Student: The target is a bacterial DUF1428 domain-containing protein: MATYVDGFLTPVPKKNVEKYREIAAAAGKIWMKHGALEFVECMADDVKKGKWTSFPQAVQQKAGETVFFSYIVYKSRAHRDRVLAKVMADPYMVAHEGDPMPFDGKRMMWGGFAPILKLTAKKSKKATKAKKKK

The starting minibinder is: ETVVKRLLRLAREMFAANKDLVAEGKMTKEEAKEEFYKEARKRFPPADIKKYSFEIEFKLDIILSLVN

A model of the two together, with the target as the first chain:
């Protein structure tokens, strides 16, 4: 079972979402190559500005931007450190250092999270059958 | 190798070299960052250092988080 997660909040100009997805997909393939269990990019769909705080406020979201909630899942903290080291050294990642990013990196936040509670639904044959029907 | 790639390689190398000192409490993250900027200013134009400061500091955070 996955026991460690890196989480990200990123404000991305709406006009740059396609480019962001392309870059994230390429980077995600490198993480998966080096053993990450999951690499997921989620674009805000039902996210509201709050009275006191919210996802938009946390990233200082500007007009014309959306927020991405992204995460990478690993087997353990030690596994995550090994995967990150390999990703940083990967020739693809090194070759693309310094490339322009389609968002303001200074307003991106990230960190590592250790699950302190994990409840998993049993693997459902209903969910598997629904995927196969599609 | 481009100027930006040489700059970012210097960051990777210097932060990696200092990671154990930071983990042991013998050096702070800010001290490791200042050691890098002192060396970078000797070798690279200030404009390039400023332009890539986010990526440099992101590498600092990543490398120093791998101290376990």
């Amino acid at each position: 079972m996955a026991t460690y997660v890196d989480g990200f909040l990123t404000p991305v100009p709406k006009k740059n979402v396609e480019k962001y997805r392309e870059i994230a997909a390429a980077a995600g393939k490198i993480w998966m190559k080096h053993g990450a269990l999951e690499f997921v990019e989620c674009m805000a769909d039902d996210v509201k500005k709050g009275k006191w705080t919210s996802f938009p406020q946390a990233v200082q979201q500007k007009a014309g931007e959306t927020v991405f909630f992204s995460y990478i899942v690993y087997k353990s903290r030690a596994h995550r450190d090994r995967v990150l080291a390999k990703v940083m050294a990967d020739p693809y990642m090194v070759a693309h250092e310094g490339d322009p990013m389609p968002f303001d990196g200074k307003r991106m936040m990230w960190g590592g999270f250790a699950p302190i509670l994990k409840l998993t639904a049993k693997k459902s044959k209903k969910a598997t059958k629904a995927k196969k029907k599609k | 190798e481009t100027v930006v790639k040489r700059l970012l390689r210097l960051a990777r190398e210097m932060f990696a070299a200092n990671k154990d000192l930071v983990a042991e409490g013998k050096m702070t993250k800010e001290e490791a960052k200042e050691e890098f900027y002192k060396e970078a200013r000797k070798r690279f134009p200030p404009a390039d250092i400023k332009k890539y400061s986010f990526e440099i500091e992101f590498k600092l955070d990543i490398i120093l988080s791998l101290v376990n």

How does it sit?

Tutor: Every structure and outcome here is computed rather than measured. On binder helix 1, K5 hydrogen-bonds to the backbone of target A95, while L8 and R12 meet target E97. Binder helix 3 runs from target G105 and K106, past W110 and M88, to L84.

Student: Binder F54 rests on target G105 and K106. Does F54W make the association less stable?

Tutor: No, it is predicted to become more stable, so this mutant becomes the parent sequence. The larger ring adds target M101, F103 and M108, probably covering the surface better, and W54 hydrogen-bonds to the G105 backbone.

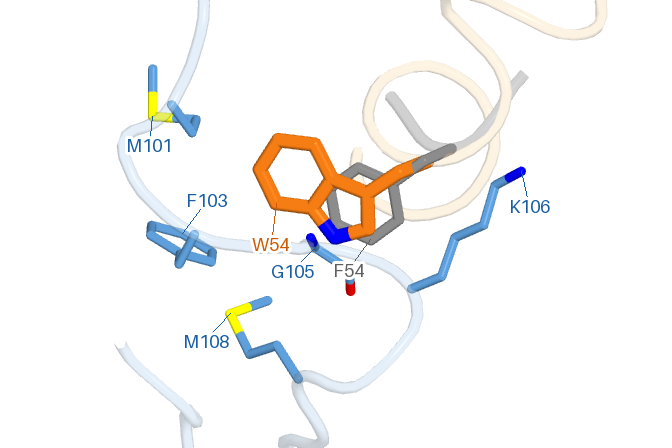
F54W, old side chain gray and new orange, with target M101, F103, G105, K106 and M108 in blue. In every panel, a dashed line is a polar contact in that particular model; some don't hold up in repeat predictions, and the text doesn't count them.

Student: Binder S65 grazes target R77 and R80. If the parent sequence acquires S65D, which way does binding move?

Tutor: Downward, in the prediction. Despite the nearby arginines, aspartate finds no lasting partner. Binder K5 and W54 also lose their hydrogen bonds to the target backbone, which may explain it.

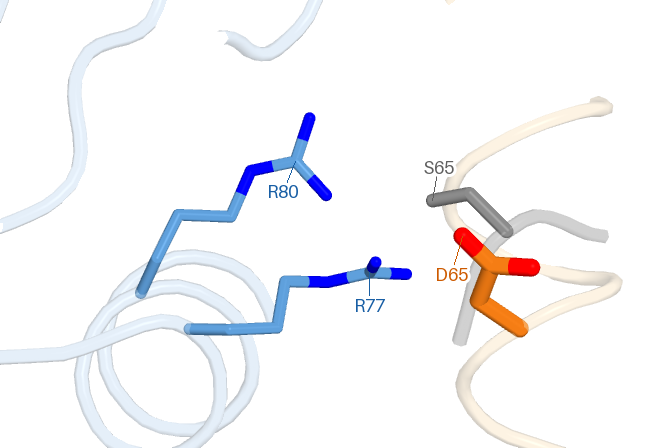
S65D beside target R77 and R80.

Student: Binder R12 forms a salt bridge with target E97. Can I order R12K without losing binding?

Tutor: Yes, binding is expected to hold steady. Lysine keeps the bridge, which seems sufficient in this setting. The parent sequence retains R12.

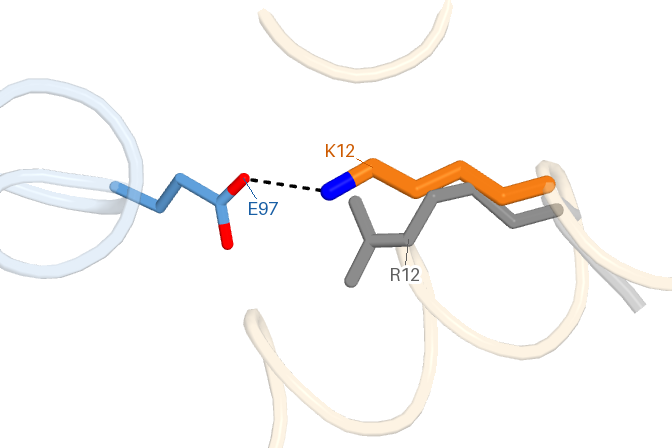
R12K beside target E97.

Student: Binder K5 bonds to target A95, and L8 leans on target E97. Is binding worse or better with K5R+L8G?

Tutor: Worse, by prediction. The mutant cannot be placed reliably, so contacts offer no explanation, and neither swap can be singled out.

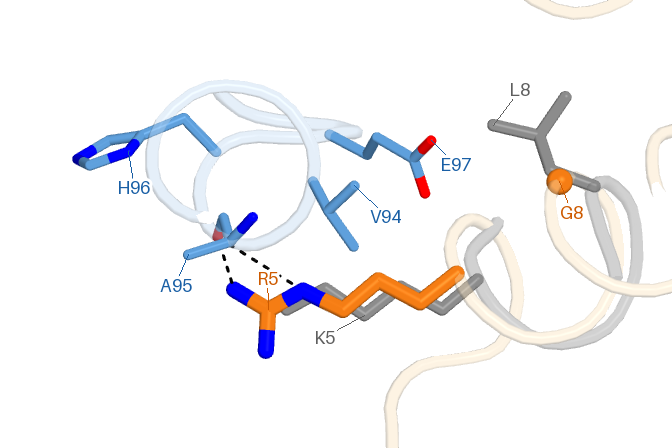
K5R+L8G near target V94, A95, H96 and E97.

Student: Binder W54 covers target M101, F103, G105, K106 and M108. Should W54Y leave binding intact or change it?

Tutor: Expect a change for the worse. Tyrosine touches only G105 and K106, apparently lacking tryptophan's reach.

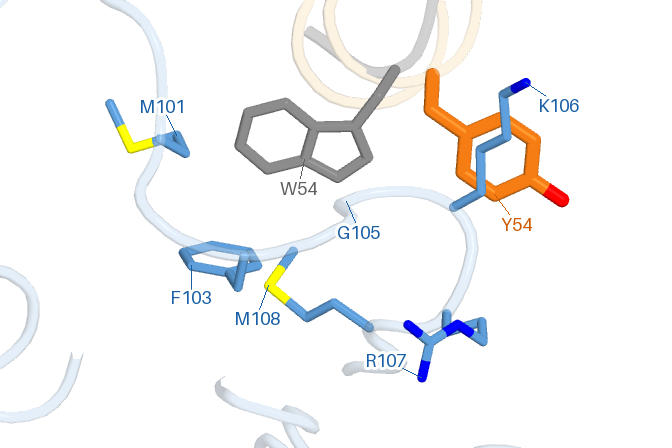
W54Y with target M101, F103, G105, K106 and M108.

Student: On that same patch, does W54T destabilize the association?

Tutor: Yes, modelled stability falls. Threonine hydrogen-bonds to the backbone of target G105 and K106, but that probably cannot replace the lost hydrophobic contact with M101, F103 and M108.

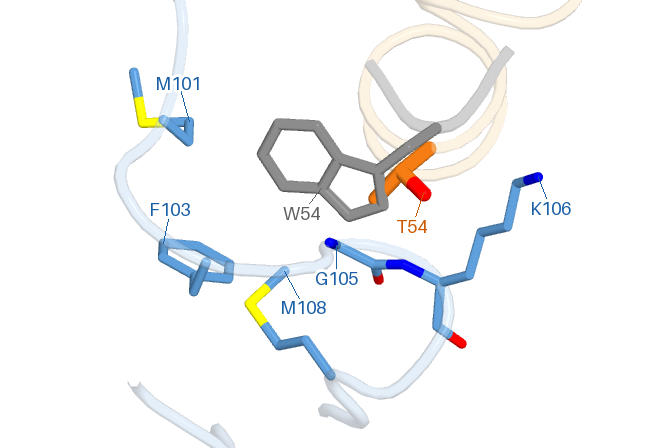
W54T with target M101, F103, G105, K106 and M108.

Student: And where would binding go with W54H there?

Tutor: Down, the prediction suggests. Histidine keeps the bond to target G105 but lies against only G105 and K106. Tryptophan's breadth therefore seems to matter beyond its hydrogen bond, and W54 stays.

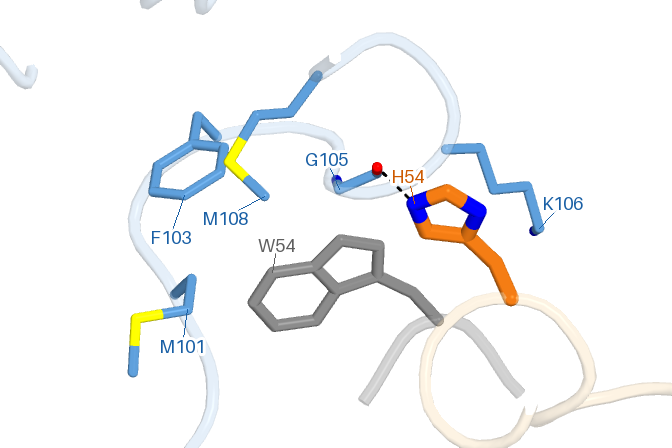
W54H with target M101, F103, G105, K106 and M108.

Student: Binder Y52, on helix 3, lies against target G98. Is Y52R safe to order?

Tutor: No, predicted binding drops. The mutant's placement is too uncertain to say why.

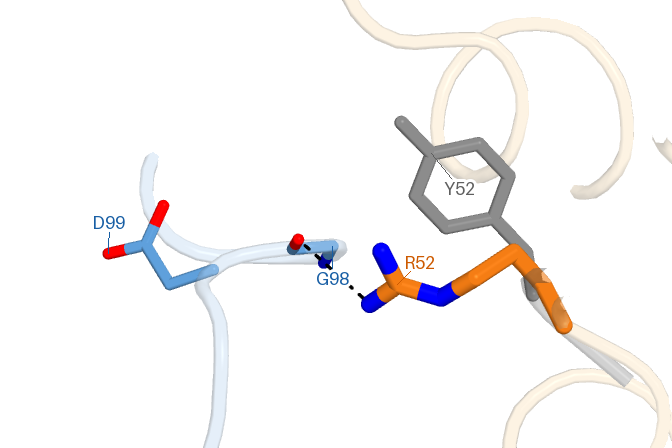
Y52R near target G98 and D99.

Student: Binder I62 touches target M88 and W110. Does I62M make binding worse or better?

Tutor: Better, as computed, and it joins the parent sequence. Methionine keeps both partners and reaches target L84, while binder I63 and L66 gain contact with M88. A longer, flexible chain probably suits this hydrophobic patch, although W54 gives up target F103 and M108.

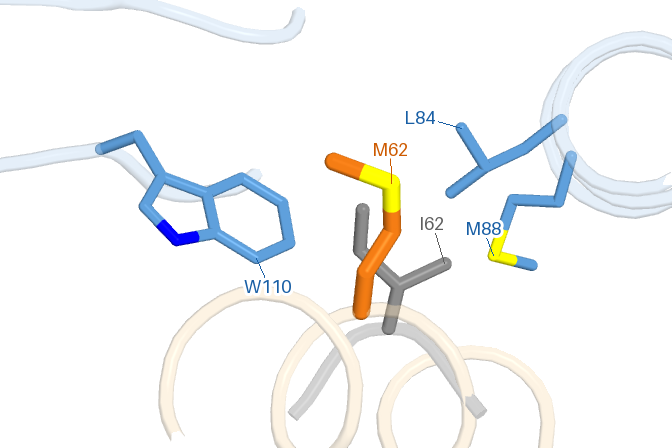
I62M among target L84, M88 and W110.

Student: Binder F58, one turn away, sits on target M108 and W110. Should I expect F58L to change binding?

Tutor: No, it is predicted to stay intact. Leucine keeps M108 but loses W110, and binder W54 regains target F103, perhaps compensating. The parent sequence keeps F58.

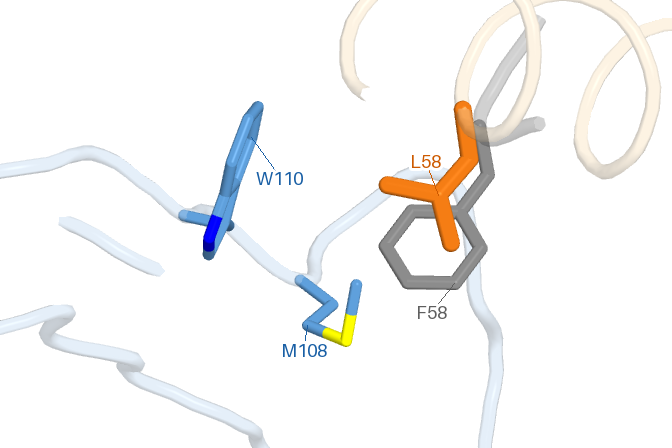
F58L beside target M108 and W110.

Student: Near the end of helix 3, binder I63 touches target M88, and L66 touches target D81, L84, A85 and M88. Does I63R+L66T make the association less stable?

Tutor: No, it is predicted to be far more stable, and both swaps enter the parent sequence. R63 still touches target M88, bonds to its backbone and forms a salt bridge with E97. T66 keeps target D81, L84 and A85. Elsewhere, binder K5 gains a bridge to target D99. The added charge pairing plausibly helps, but neither swap appears alone, so the credit cannot be divided.

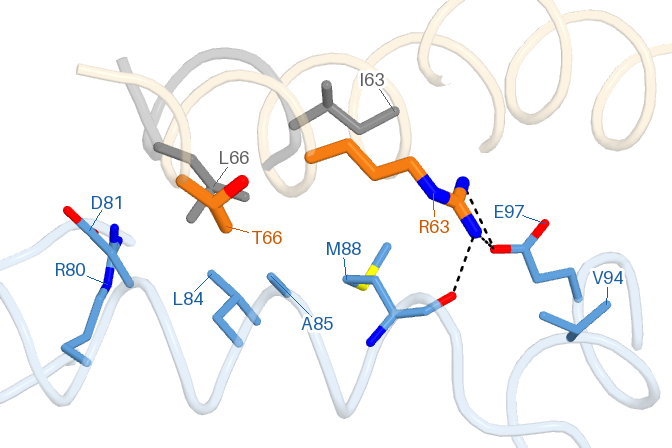
I63R+L66T with target D81, L84, A85, M88 and E97.

Student: Binder M62 now nestles among target W31, L84, M88 and W110. Which way would M62F move binding?

Tutor: Sharply downward, in the prediction. The ring trades target W31 for target F8, and binder W54 and S65 each lose a hydrogen bond. A rigid ring may change how the helix seats.

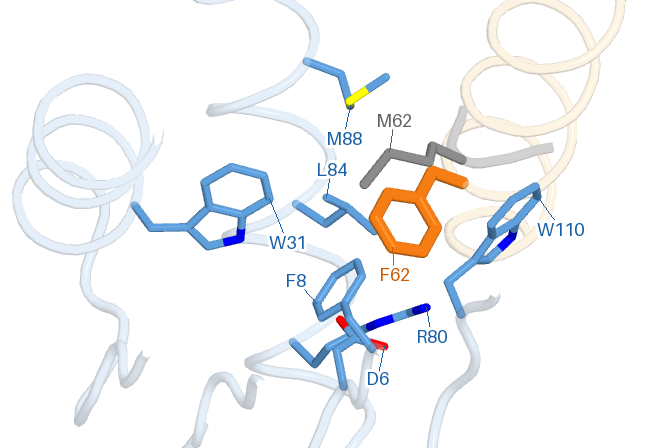
M62F among target F8, W31, L84, M88 and W110.

Student: Binder R12 now touches target V94 as well as bridging to E97. Can I order R12K in this parent sequence without worry?

Tutor: No, expected binding drops steeply. Lysine holds no lasting contact, and binder K5 and K59 lose interactions around target E97 and D99. The swap that is neutral in the earlier setting seems here to disturb a network that depends on arginine.

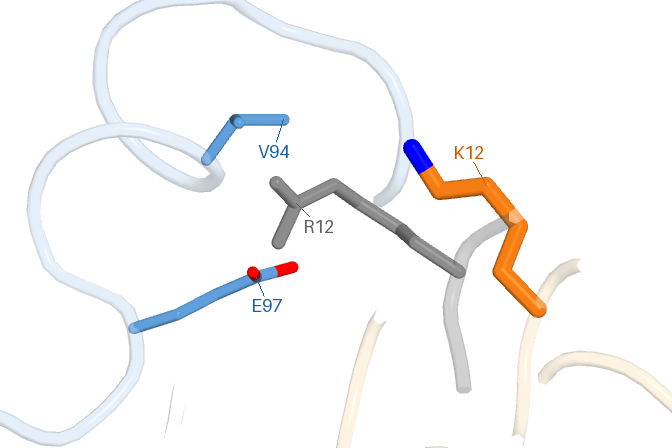
R12K near target V94 and E97.

Student: Binder F58 still meets target M108 and W110. Is binding worse or better with F58G?

Tutor: Worse, as modelled. Glycine only brushes W110, and binder W54 loses its bond to target G105. Since leucine is tolerated earlier, the position probably needs hydrophobic bulk, though not necessarily a ring.

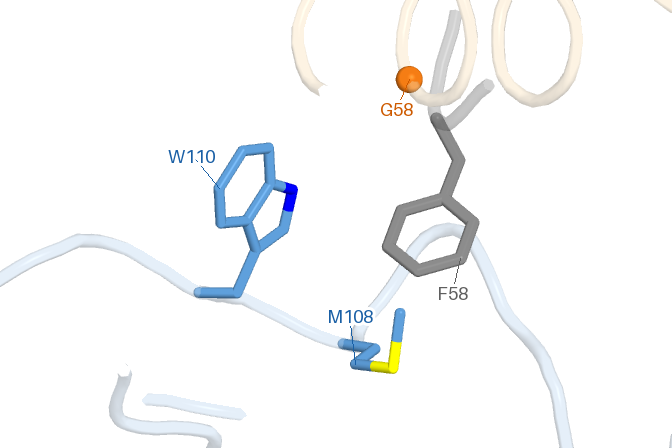
F58G beside target M108 and W110.

Student: Binder R12 and K59 both contact target E97, and R12 also meets V94. Does R12W+K59R leave binding intact?

Tutor: No, the predicted change is much for the worse. R59 still touches E97, but W12 has no stable partner. Losing the salt bridge is a plausible cause, though the two swaps are not separated.

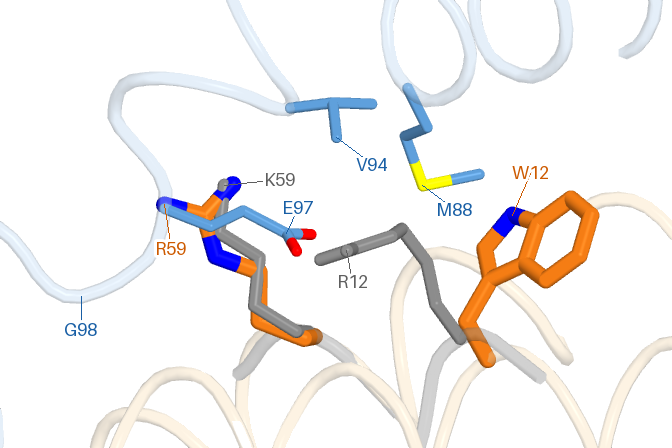
R12W+K59R with target M88, V94, E97 and G98.

Student: Binder T66 lies against target D81, L84 and A85. Does T66E make the complex less stable?

Tutor: Yes, far less, by prediction. Glutamate keeps L84 and A85 but leaves D81, possibly because like charges repel. The backbone of binder S65 also loses its bond to target R80.

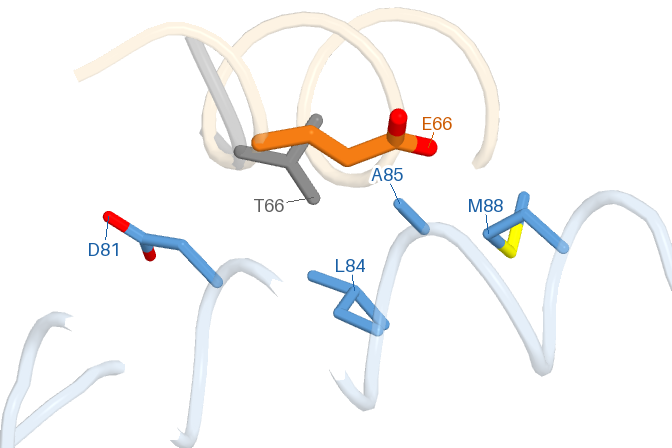
T66E with target D81, L84, A85 and M88.

Student: Binder L8 rests against target E97. Suppose the parent sequence takes L8K: where does binding go?

Tutor: A long way down, as computed. Lysine touches E97 and bonds to its backbone, but binder K5 loses its links to target E97 and D99, and K59 loses E97. Another positive charge may crowd a site already ringed with them.

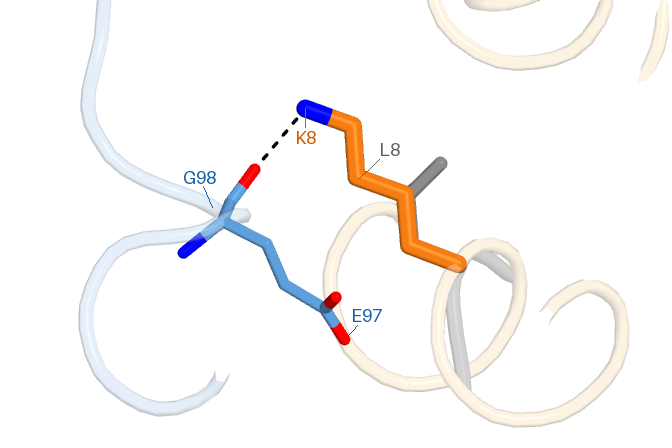
L8K beside target E97 and G98.

Student: Which design ranks best overall?

Tutor: The one carrying F54W+I62M+I63R+L66T: ETVVKRLLRLAREMFAANKDLVAEGKMTKEEAKEEFYKEARKRFPPADIKKYSWEIEFKLDMRLSTVN

It is predicted to bind far better than the start, with a confidently modelled interface.

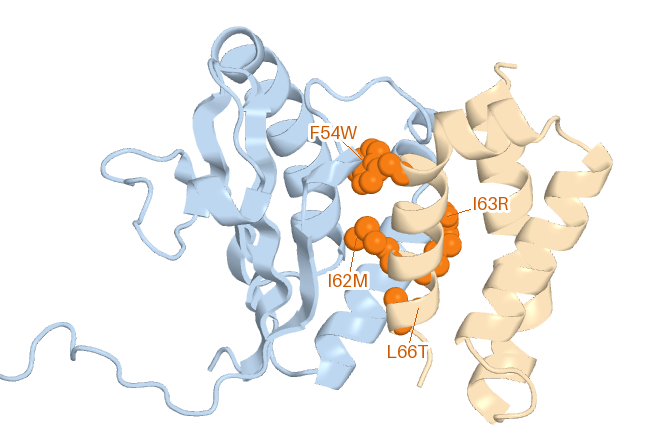
The final complex, target pale blue and binder pale orange, with side chains that differ from the start as orange spheres.

Student: What does this target want from a binder?

Tutor: The predictions favor a hydrophobic stripe along binder helix 3: tryptophan at 54 against target G105, K106 and M108, phenylalanine or perhaps leucine at 58, and flexible methionine at 62 among target W31, L84, M88 and W110.

Around the target's acidic E97 and D99, they favor keeping binder K5, R12 and K59, with uncharged leucine at 8. Arginine at 63 and threonine at 66 are favored as a pair.

They disfavor smaller side chains at 54, glycine at 58, phenylalanine at 62, arginine at 52 and acidic residues at 65 or 66. Positive charge near E97 is not enough in itself: in the best design, lysine at either 8 or 12 greatly weakens predicted binding.